# Nanobody replacements against an Xcc1710-like domain

The target is the Xcc1710-like domain-containing protein from a Pseudomonadota bacterium.

Target sequence: MKLHEHIQRHMNLVSRYGPAGIEVNGMNHARPLILAPGFIHADWIAGPEQLTPESLAPLWPLDPRVVLVGATGVAVAGLKSLRSFLATRQVALEVMDLGAACRTYNVLAQEERQVVALLFPS

Starting nanobody, numbered sequentially along the chain: QVQLVESGGGLVQSGDSLRLSCTASGRLEVIDFFGWYRQAPGKRRELVADIFRSGRPRYADSVKGRFTISRDNTKDTVYLQMNSLKPEDTAVYYCNALFLSKKYRYWGKGTQVTVSS

Predicted starting complex, target first:
């Protein structure tokens, strides 16, 4: 069983979040972030208004089942269109504040639910 | 509140089949992840299979090709068809339902599956 524990120790989990950003694996991320258990993409987009089907291209190799959007003030109208697009790929979209997204991501990642989080620190 | 009722467990011989079912009652919202975990004595609870509200299934490697999960959203029921059972499949099988929008997770009481050689 030691091997399983070592494998889980390499899983990306949020250890801290706040005004300064989101901490993963001892590194703080102050810019928009794609976060998955085995993947981090920090050089992504500038803000939630640039969230489009095209901007989600890095997600497809991850085979997600649920995408979490963590941000404050994200425009609902743009998210409705994105939700419909993700639904055609059988992927759920859940939108919540940043802290809730970080906490929910950690739970779903540890349960191996094929989660990807789109996190907007500002 | 949501209650999960499992059925279909039992004692069988190696190579036999069993079909588990689990019905959710109490809530009308769609269950996002519906599925089965198992726990053998002295081991941690592990995923066996779950199925997303879209019908998209996922299986543990140890059961791929032998187990099939399905769900009927009109009956709020999930099924696990377990074929080619092995002694190592012996465990208590727990139904699980997860509602993403509210982070609610519900567990059944479990049903024993015992596979003898």
């Amino acid at each position: 069983m030691k091997l399983h524990e070592h494998i889980q120790r390499h899983m990306n989990l949020v250890s801290r979040y706040g005004p300064a950003g989101i901490e993963v694996n001892g590194m703080n991320h102050a810019r928009p972030l794609i976060l998955a258990p085995g993947f981090i993409h920090a050089d992504w987009i500038a803000g939630p208004e640039q969230l489009t089907p095209e901007s989600l291209a890095p997600l497809w190799p991850l085979d997600p089942r649920v995408v979490l959007v963590g941000a404050t003030g994200v425009a609902v109208a743009g998210l409705k269109s994105l939700r419909s697009f993700l639904a055609t790929r059988q992927v759920a979209l859940e939108v919540m504040d940043l802290g809730a997204a970080c906490r929910t991501y950690n739970v779903l990642a540890q349960e191996e639910r094929q989660v990807v989080a789109l996190l907007f620190p500002s | 509140q949501v209650q999960l009722v499992e059925s279909g467990g039992g004692l069988v011989q190696s190579g036999d089949s069993l079909r588990l079912s689990c019905t959710a009652s109490g809530r009308l919202e769609v269950i996002d992840f519906f599925g089965w975990y198992r726990q053998a004595p002295g081991k941690r609870r592990e995923l066996v299979a779950d199925i997303f509200r879209s019908g998209r299934p996922r299986y543990a490697d140890s059961v791929k090709g032998r187990f099939t999960i399905s769900r009927d959203n009109t009956k709020d029921t999930v099924y696990l068809q377990m074929n080619s059972l092995k002694p190592e499949d012996t465990a208590v099988y727990y139904c699980n339902a997860l509602f993403l929008s509210k982070k609610y997770r519900y567990w059944g009481k479990g049903t024993q599956v015992t596979v003898s050689s």

Every structure and binding effect described here is computed rather than measured.

## F33L/F52W

Would F33L/F52W be worth keeping? No, predicted binding declines from the starting design. The binder's Phe33, in CDR1, rests against target Arg65, Val66 and Arg113, and its Phe52, in CDR2, against target Ala92. The variant cannot be placed reliably on the target, and neither replacement can be blamed individually.

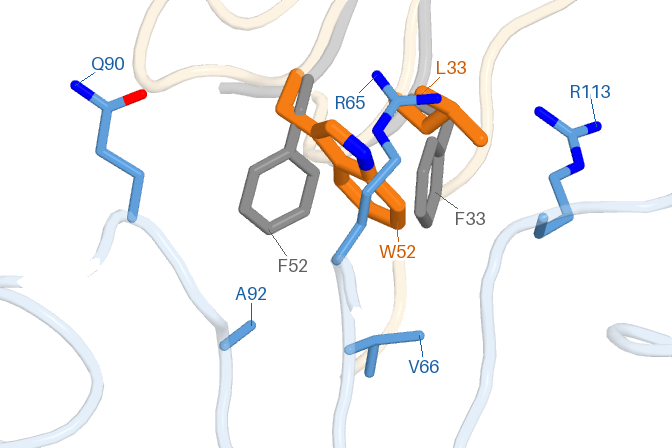
F33L/F52W overlaid on the earlier pose, with old side chains gray, new ones orange and target residues, including Arg65, Val66, Ala92 and Arg113, blue. Each close-up shows one of several predicted models, with close polar atoms joined by dashes; the text counts only contacts that most of the models share.

## R53S

Suppose R53S were introduced: what would happen to binding? It is predicted to weaken. Arg53, in CDR2, only grazes target Ala92 and Glu94, and the serine design has no dependable pose. Such light contacts do not explain the loss.

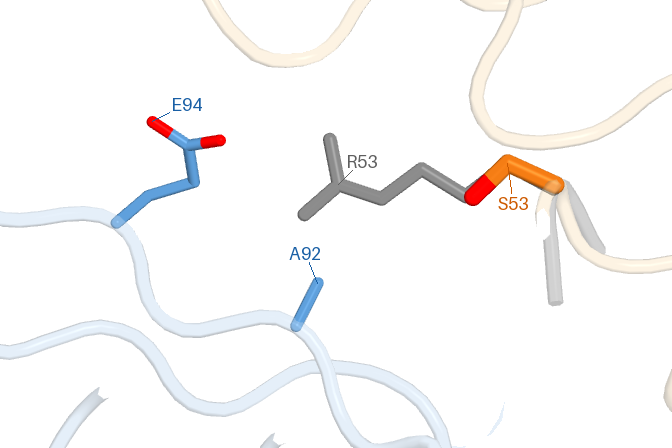
R53S beside target Ala92 and Glu94.

## I51L/L98F

Is I51L/L98F affinity-enhancing, affinity-reducing or neutral? About neutral in the prediction, so the starting design remains the current lead. Either side chain at CDR2 position 51 just brushes target Arg65. In CDR3, Phe98 keeps leucine's contact with target Arg113 and adds Val107 and Leu108. Losses elsewhere, including a backbone hydrogen bond from binder Arg56 to target Arg65, may offset this packing.

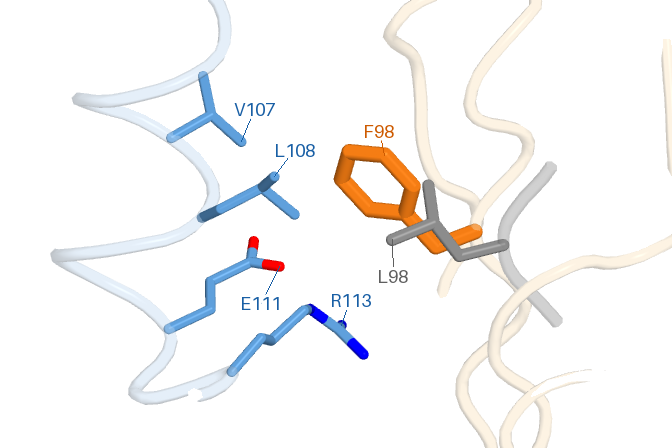
L98F with target Val107, Leu108, Glu111 and Arg113.

## S54V/L98R

How should S54V/L98R be classified? As strongly affinity-enhancing in the prediction, and it becomes the current lead. In CDR2, Ser54 hardly reached target Gln90, whereas Val54 makes a nonpolar contact with target Ala92. In CDR3, Arg98 lies against target Arg113 as leucine did, but also reaches Leu108 and forms a salt bridge with Glu111 on the target helix. That bridge plausibly outweighs having two arginines close together, though both replacements may contribute.

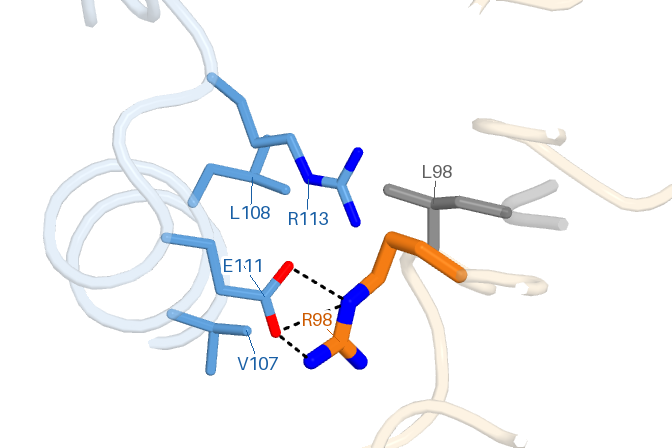
L98R with target Val107, Leu108, Glu111 and Arg113.

## D32S/F52W

Does D32S/F52W improve on the current lead? No, predicted binding falls sharply. Asp32, in CDR1, has no steady target contact, while the binder's Phe52 sits against target Ala92 and Glu94. With no trustworthy pose for the variant, the cause stays open.

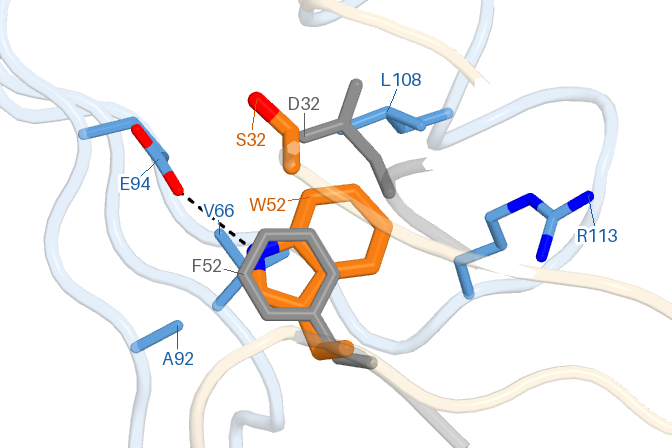
D32S/F52W with target Val66, Ala92, Glu94, Leu108 and Arg113.

## F52W/R58K

Does F52W/R58K leave binding unchanged? No, computed binding drops a long way. In CDR2, Lys58 preserves arginine's packing with target Arg65 and its hydrogen bond to the backbone of target Glu112. The binder's Trp52 adds target Val66 to its contacts, but binder Arg98 loses target Leu108. The effects of the two replacements cannot be separated here.

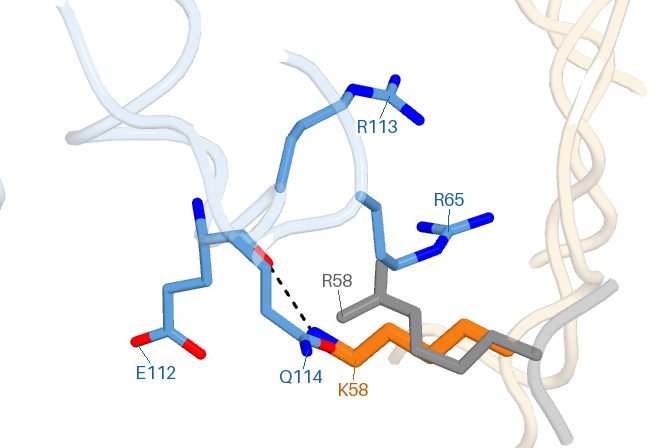
R58K with target Arg65, Glu112, Arg113 and Gln114.

## F52W

Would F52W alone be worth adopting? No, it is enough to reduce predicted binding greatly. Tryptophan keeps the contacts with target Ala92 and Glu94 and adds Val66. However, binder Asn96 loses its hydrogen bond to target Arg113, binder Arg98 leaves target Leu108, and binder Asp32 nears the like-charged target Glu94. The larger ring may gain local contact by displacing the rest of the interface.

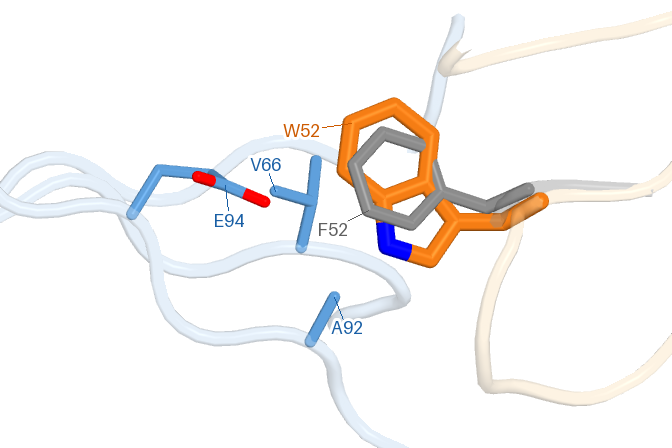
F52W with target Val66, Ala92 and Glu94.

## K102L

What would happen if K102L were introduced? Binding is expected to weaken. Neither lysine nor leucine at this CDR3 position touches the target steadily, so the effect is probably indirect. Binder Asp50 loses its backbone hydrogen bond to target Arg65, and binder Asp32 again approaches target Glu94.

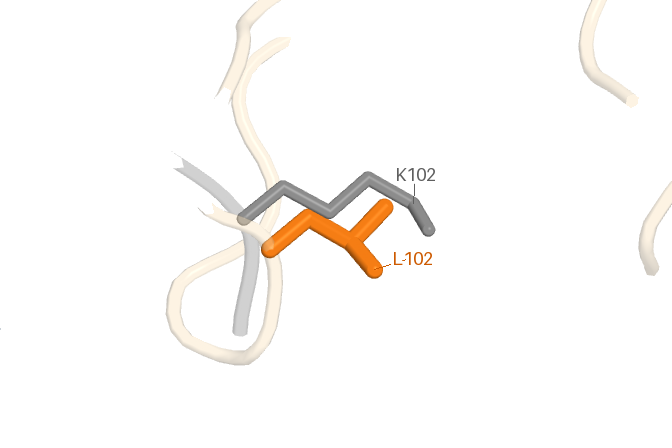
K102L, with no target residue close enough to draw.

## F33L/L100V

Which way does F33L/L100V move affinity, if at all? Steeply down, by prediction. In the current lead, Phe33 contacts target Val66, Leu108 and Arg113, and CDR3 Leu100 contacts target Glu94, Thr104 and Leu108. Shrinking both may remove too much packing, but there is no reliable pose to confirm this.

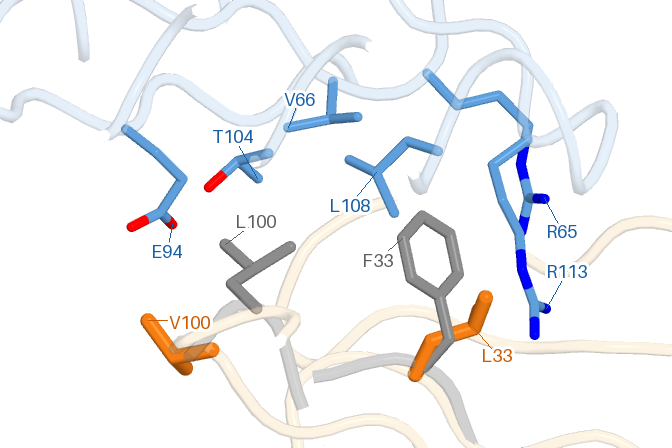
F33L/L100V overlaid on the earlier pose, with target residues including Val66, Glu94, Thr104 and Leu108.

## D50Q/R98W

Does D50Q/R98W count as enhancing, reducing or neutral? It is predicted to be strongly affinity-reducing. Asp50, in CDR2, forms salt bridges with target Arg65 and Arg113, and binder Arg98 forms one with target Glu111. Uncharged replacements cannot supply these, a likely reason for the decline, although the variant's placement is uncertain.

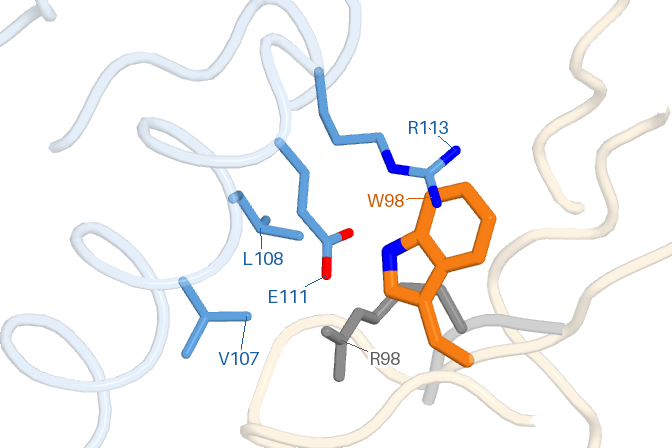
R98W overlaid on the earlier pose, with target Val107, Leu108, Glu111 and Arg113.

## F33L

Compared with the current lead, does F33L alone improve binding? No, modelled binding is much weaker. Leucine retains target Arg113 but loses the ring's contacts with target Val66 and Leu108. Binder Asp50 also gives up its salt bridge and backbone hydrogen bond to target Arg65, and binder Asp32 nears target Glu94. Lost contacts and charge repulsion may both matter.

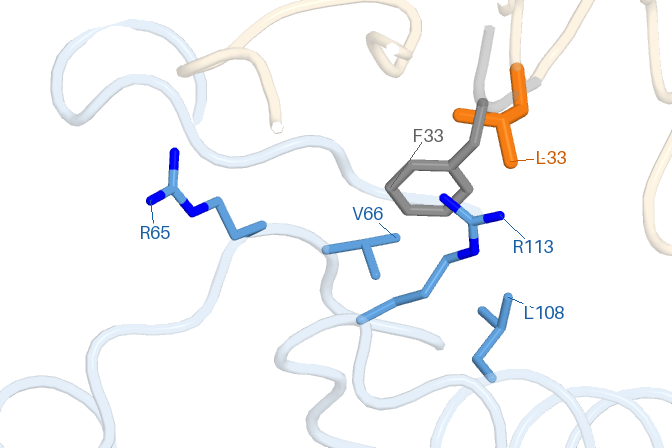
F33L with target Arg65, Val66, Leu108 and Arg113.

## R98Y

Suppose the binder carried R98Y: how would it fare? Predicted binding weakens greatly, and no convincing pose emerges. Tyrosine might pack against target Leu108 and Arg113 as arginine does, but it cannot form the salt bridge to target Glu111. This suggests that the positive charge matters in the current lead.

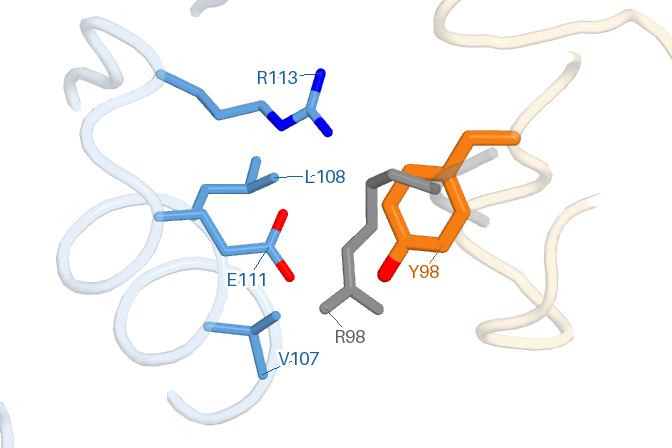
R98Y with target Val107, Leu108, Glu111 and Arg113.

## D32S/F33L

Is D32S/F33L enhancing, reducing or neutral for affinity? Enhancing, according to the prediction, and it becomes the current lead. Where Asp32 had no steady partner, the binder's Ser32 hydrogen-bonds to target Glu94. Binder Leu33 again keeps only target Arg113, but binder Phe52 now also lies against target Arg65 and Arg113.

Because F33L alone does much worse, D32S makes the difference in this pairing, plausibly by turning repulsion into a hydrogen bond. D32S is never tried alone, and it does not rescue F52W.

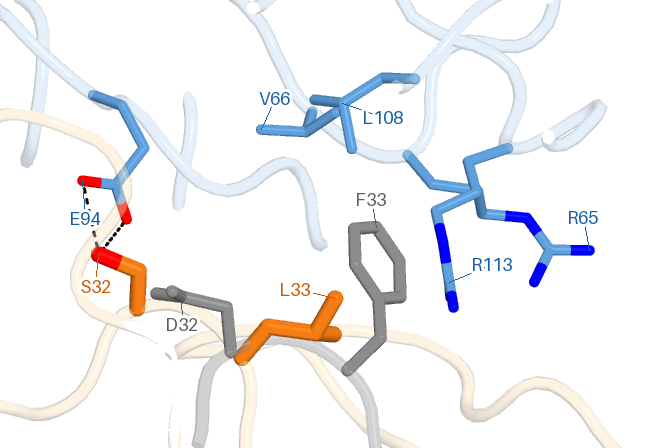
D32S/F33L with target Arg65, Val66, Glu94, Leu108 and Arg113.

## F52L/G55A

Does binding stay the same with F52L/G55A? No, it is predicted to fall heavily. In CDR2, Leu52 keeps target Arg65 and Ala92 but loses the ring's reach to Val66 and Arg113, and binder Leu33 loses target Arg113 too. Binder Ala55, like glycine, only skims target Gln90. Reduced packing is a plausible cause, though the alanine may contribute.

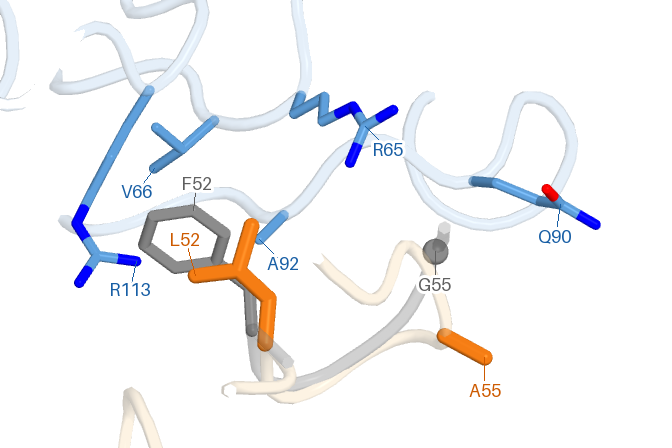
F52L/G55A with target Arg65, Val66, Gln90, Ala92 and Arg113.

## G55Q

Would G55Q be worth keeping? No, predicted binding declines severely. Glutamine scarcely touches target Gln90, just like glycine, and the neighbouring binder residues Val54 and Arg56 even gain contacts. The contacts therefore do not explain the result. The loop may need a backbone shape that glycine adopts most easily.

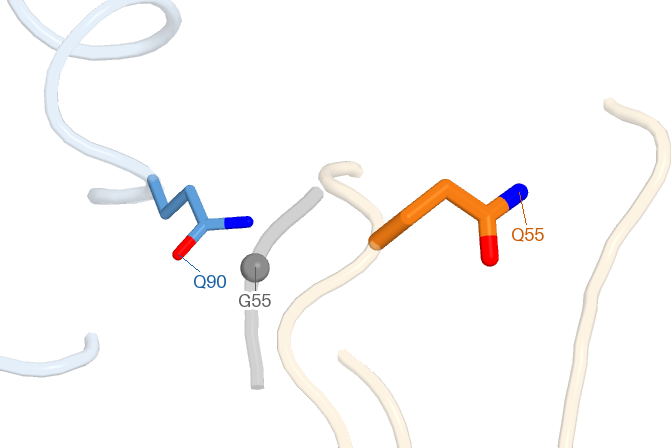
G55Q beside target Gln90.

## G55L/L100I

What would G55L/L100I do to binding? It is expected to weaken it greatly, and the design has no reliable pose. CDR2 again loses its glycine near target Gln90, while isoleucine changes the shape that binder position 100 presents to target Glu94, Thr104 and Leu108. Either could be responsible.

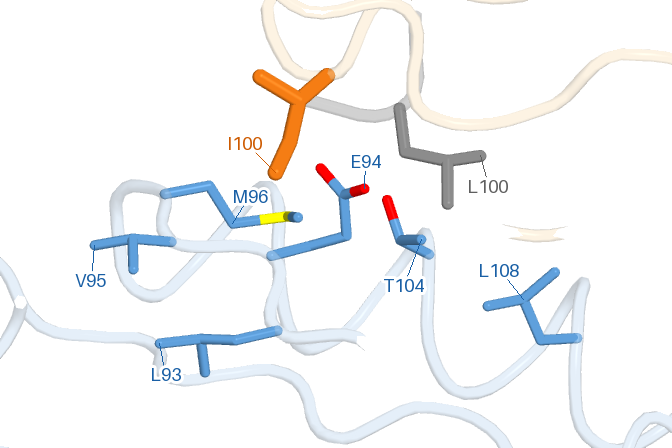
L100I overlaid on the earlier pose, with target residues including Glu94, Met96, Thr104 and Leu108.

## Y104E

Does Y104E improve on the current lead? Yes, predicted binding improves, and the replacement is kept. Neither tyrosine nor glutamate at this CDR3 position makes steady contact with the target, so the contacts leave the gain unexplained.

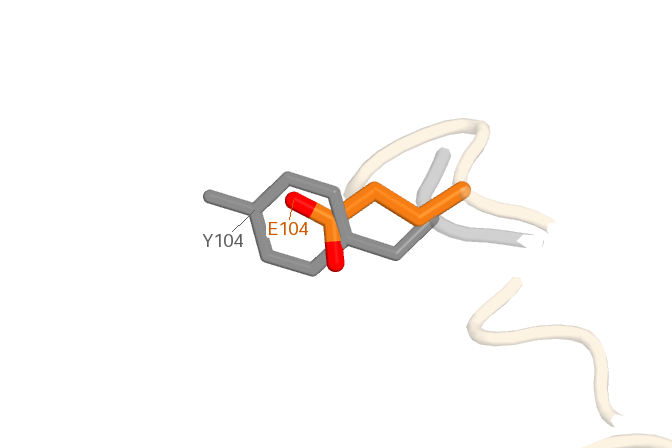
Y104E, with no target residue close enough to draw.

## What this target wants from a binder

The best design overall carries D32S/F33L/S54V/L98R/Y104E. It is predicted to bind far better than the start, with a confidently modelled interface.

Final sequence: QVQLVESGGGLVQSGDSLRLSCTASGRLEVISLFGWYRQAPGKRRELVADIFRVGRPRYADSVKGRFTISRDNTKDTVYLQMNSLKPEDTAVYYCNARFLSKKERYWGKGTQVTVSS

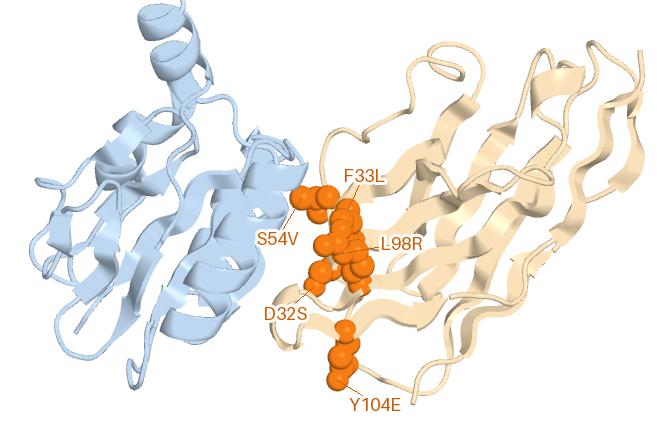
The whole final complex, with the target pale blue, the binder pale orange and side chains that differ from the start as orange spheres.

The predictions favor matched charges. The binder's Asp50, Arg53, Arg56 and Arg98 form salt bridges with the target's Arg113, Glu94, Asp63 and Glu111, respectively. A small, neutral hydrogen-bonding side chain at binder position 32 suits target Glu94, at least alongside binder Leu33.

They also favor well-sized nonpolar side chains: binder Phe52 against target Arg65, Val66, Ala92 and Arg113, binder Val54 against target Ala87 and Ala92, and binder Leu100 against target Glu94, Thr104 and Leu108. Positions 54 and 100 are never varied alone, so their roles are less certain. Away from firm contacts, the preferred binder residues are Gly55, Lys102 and Glu104.

In the binder, the predictions argue against tryptophan at 52, removing the arginines at 53 and 98, adding a side chain at 55, and shrinking Phe33 to leucine while Asp32 remains.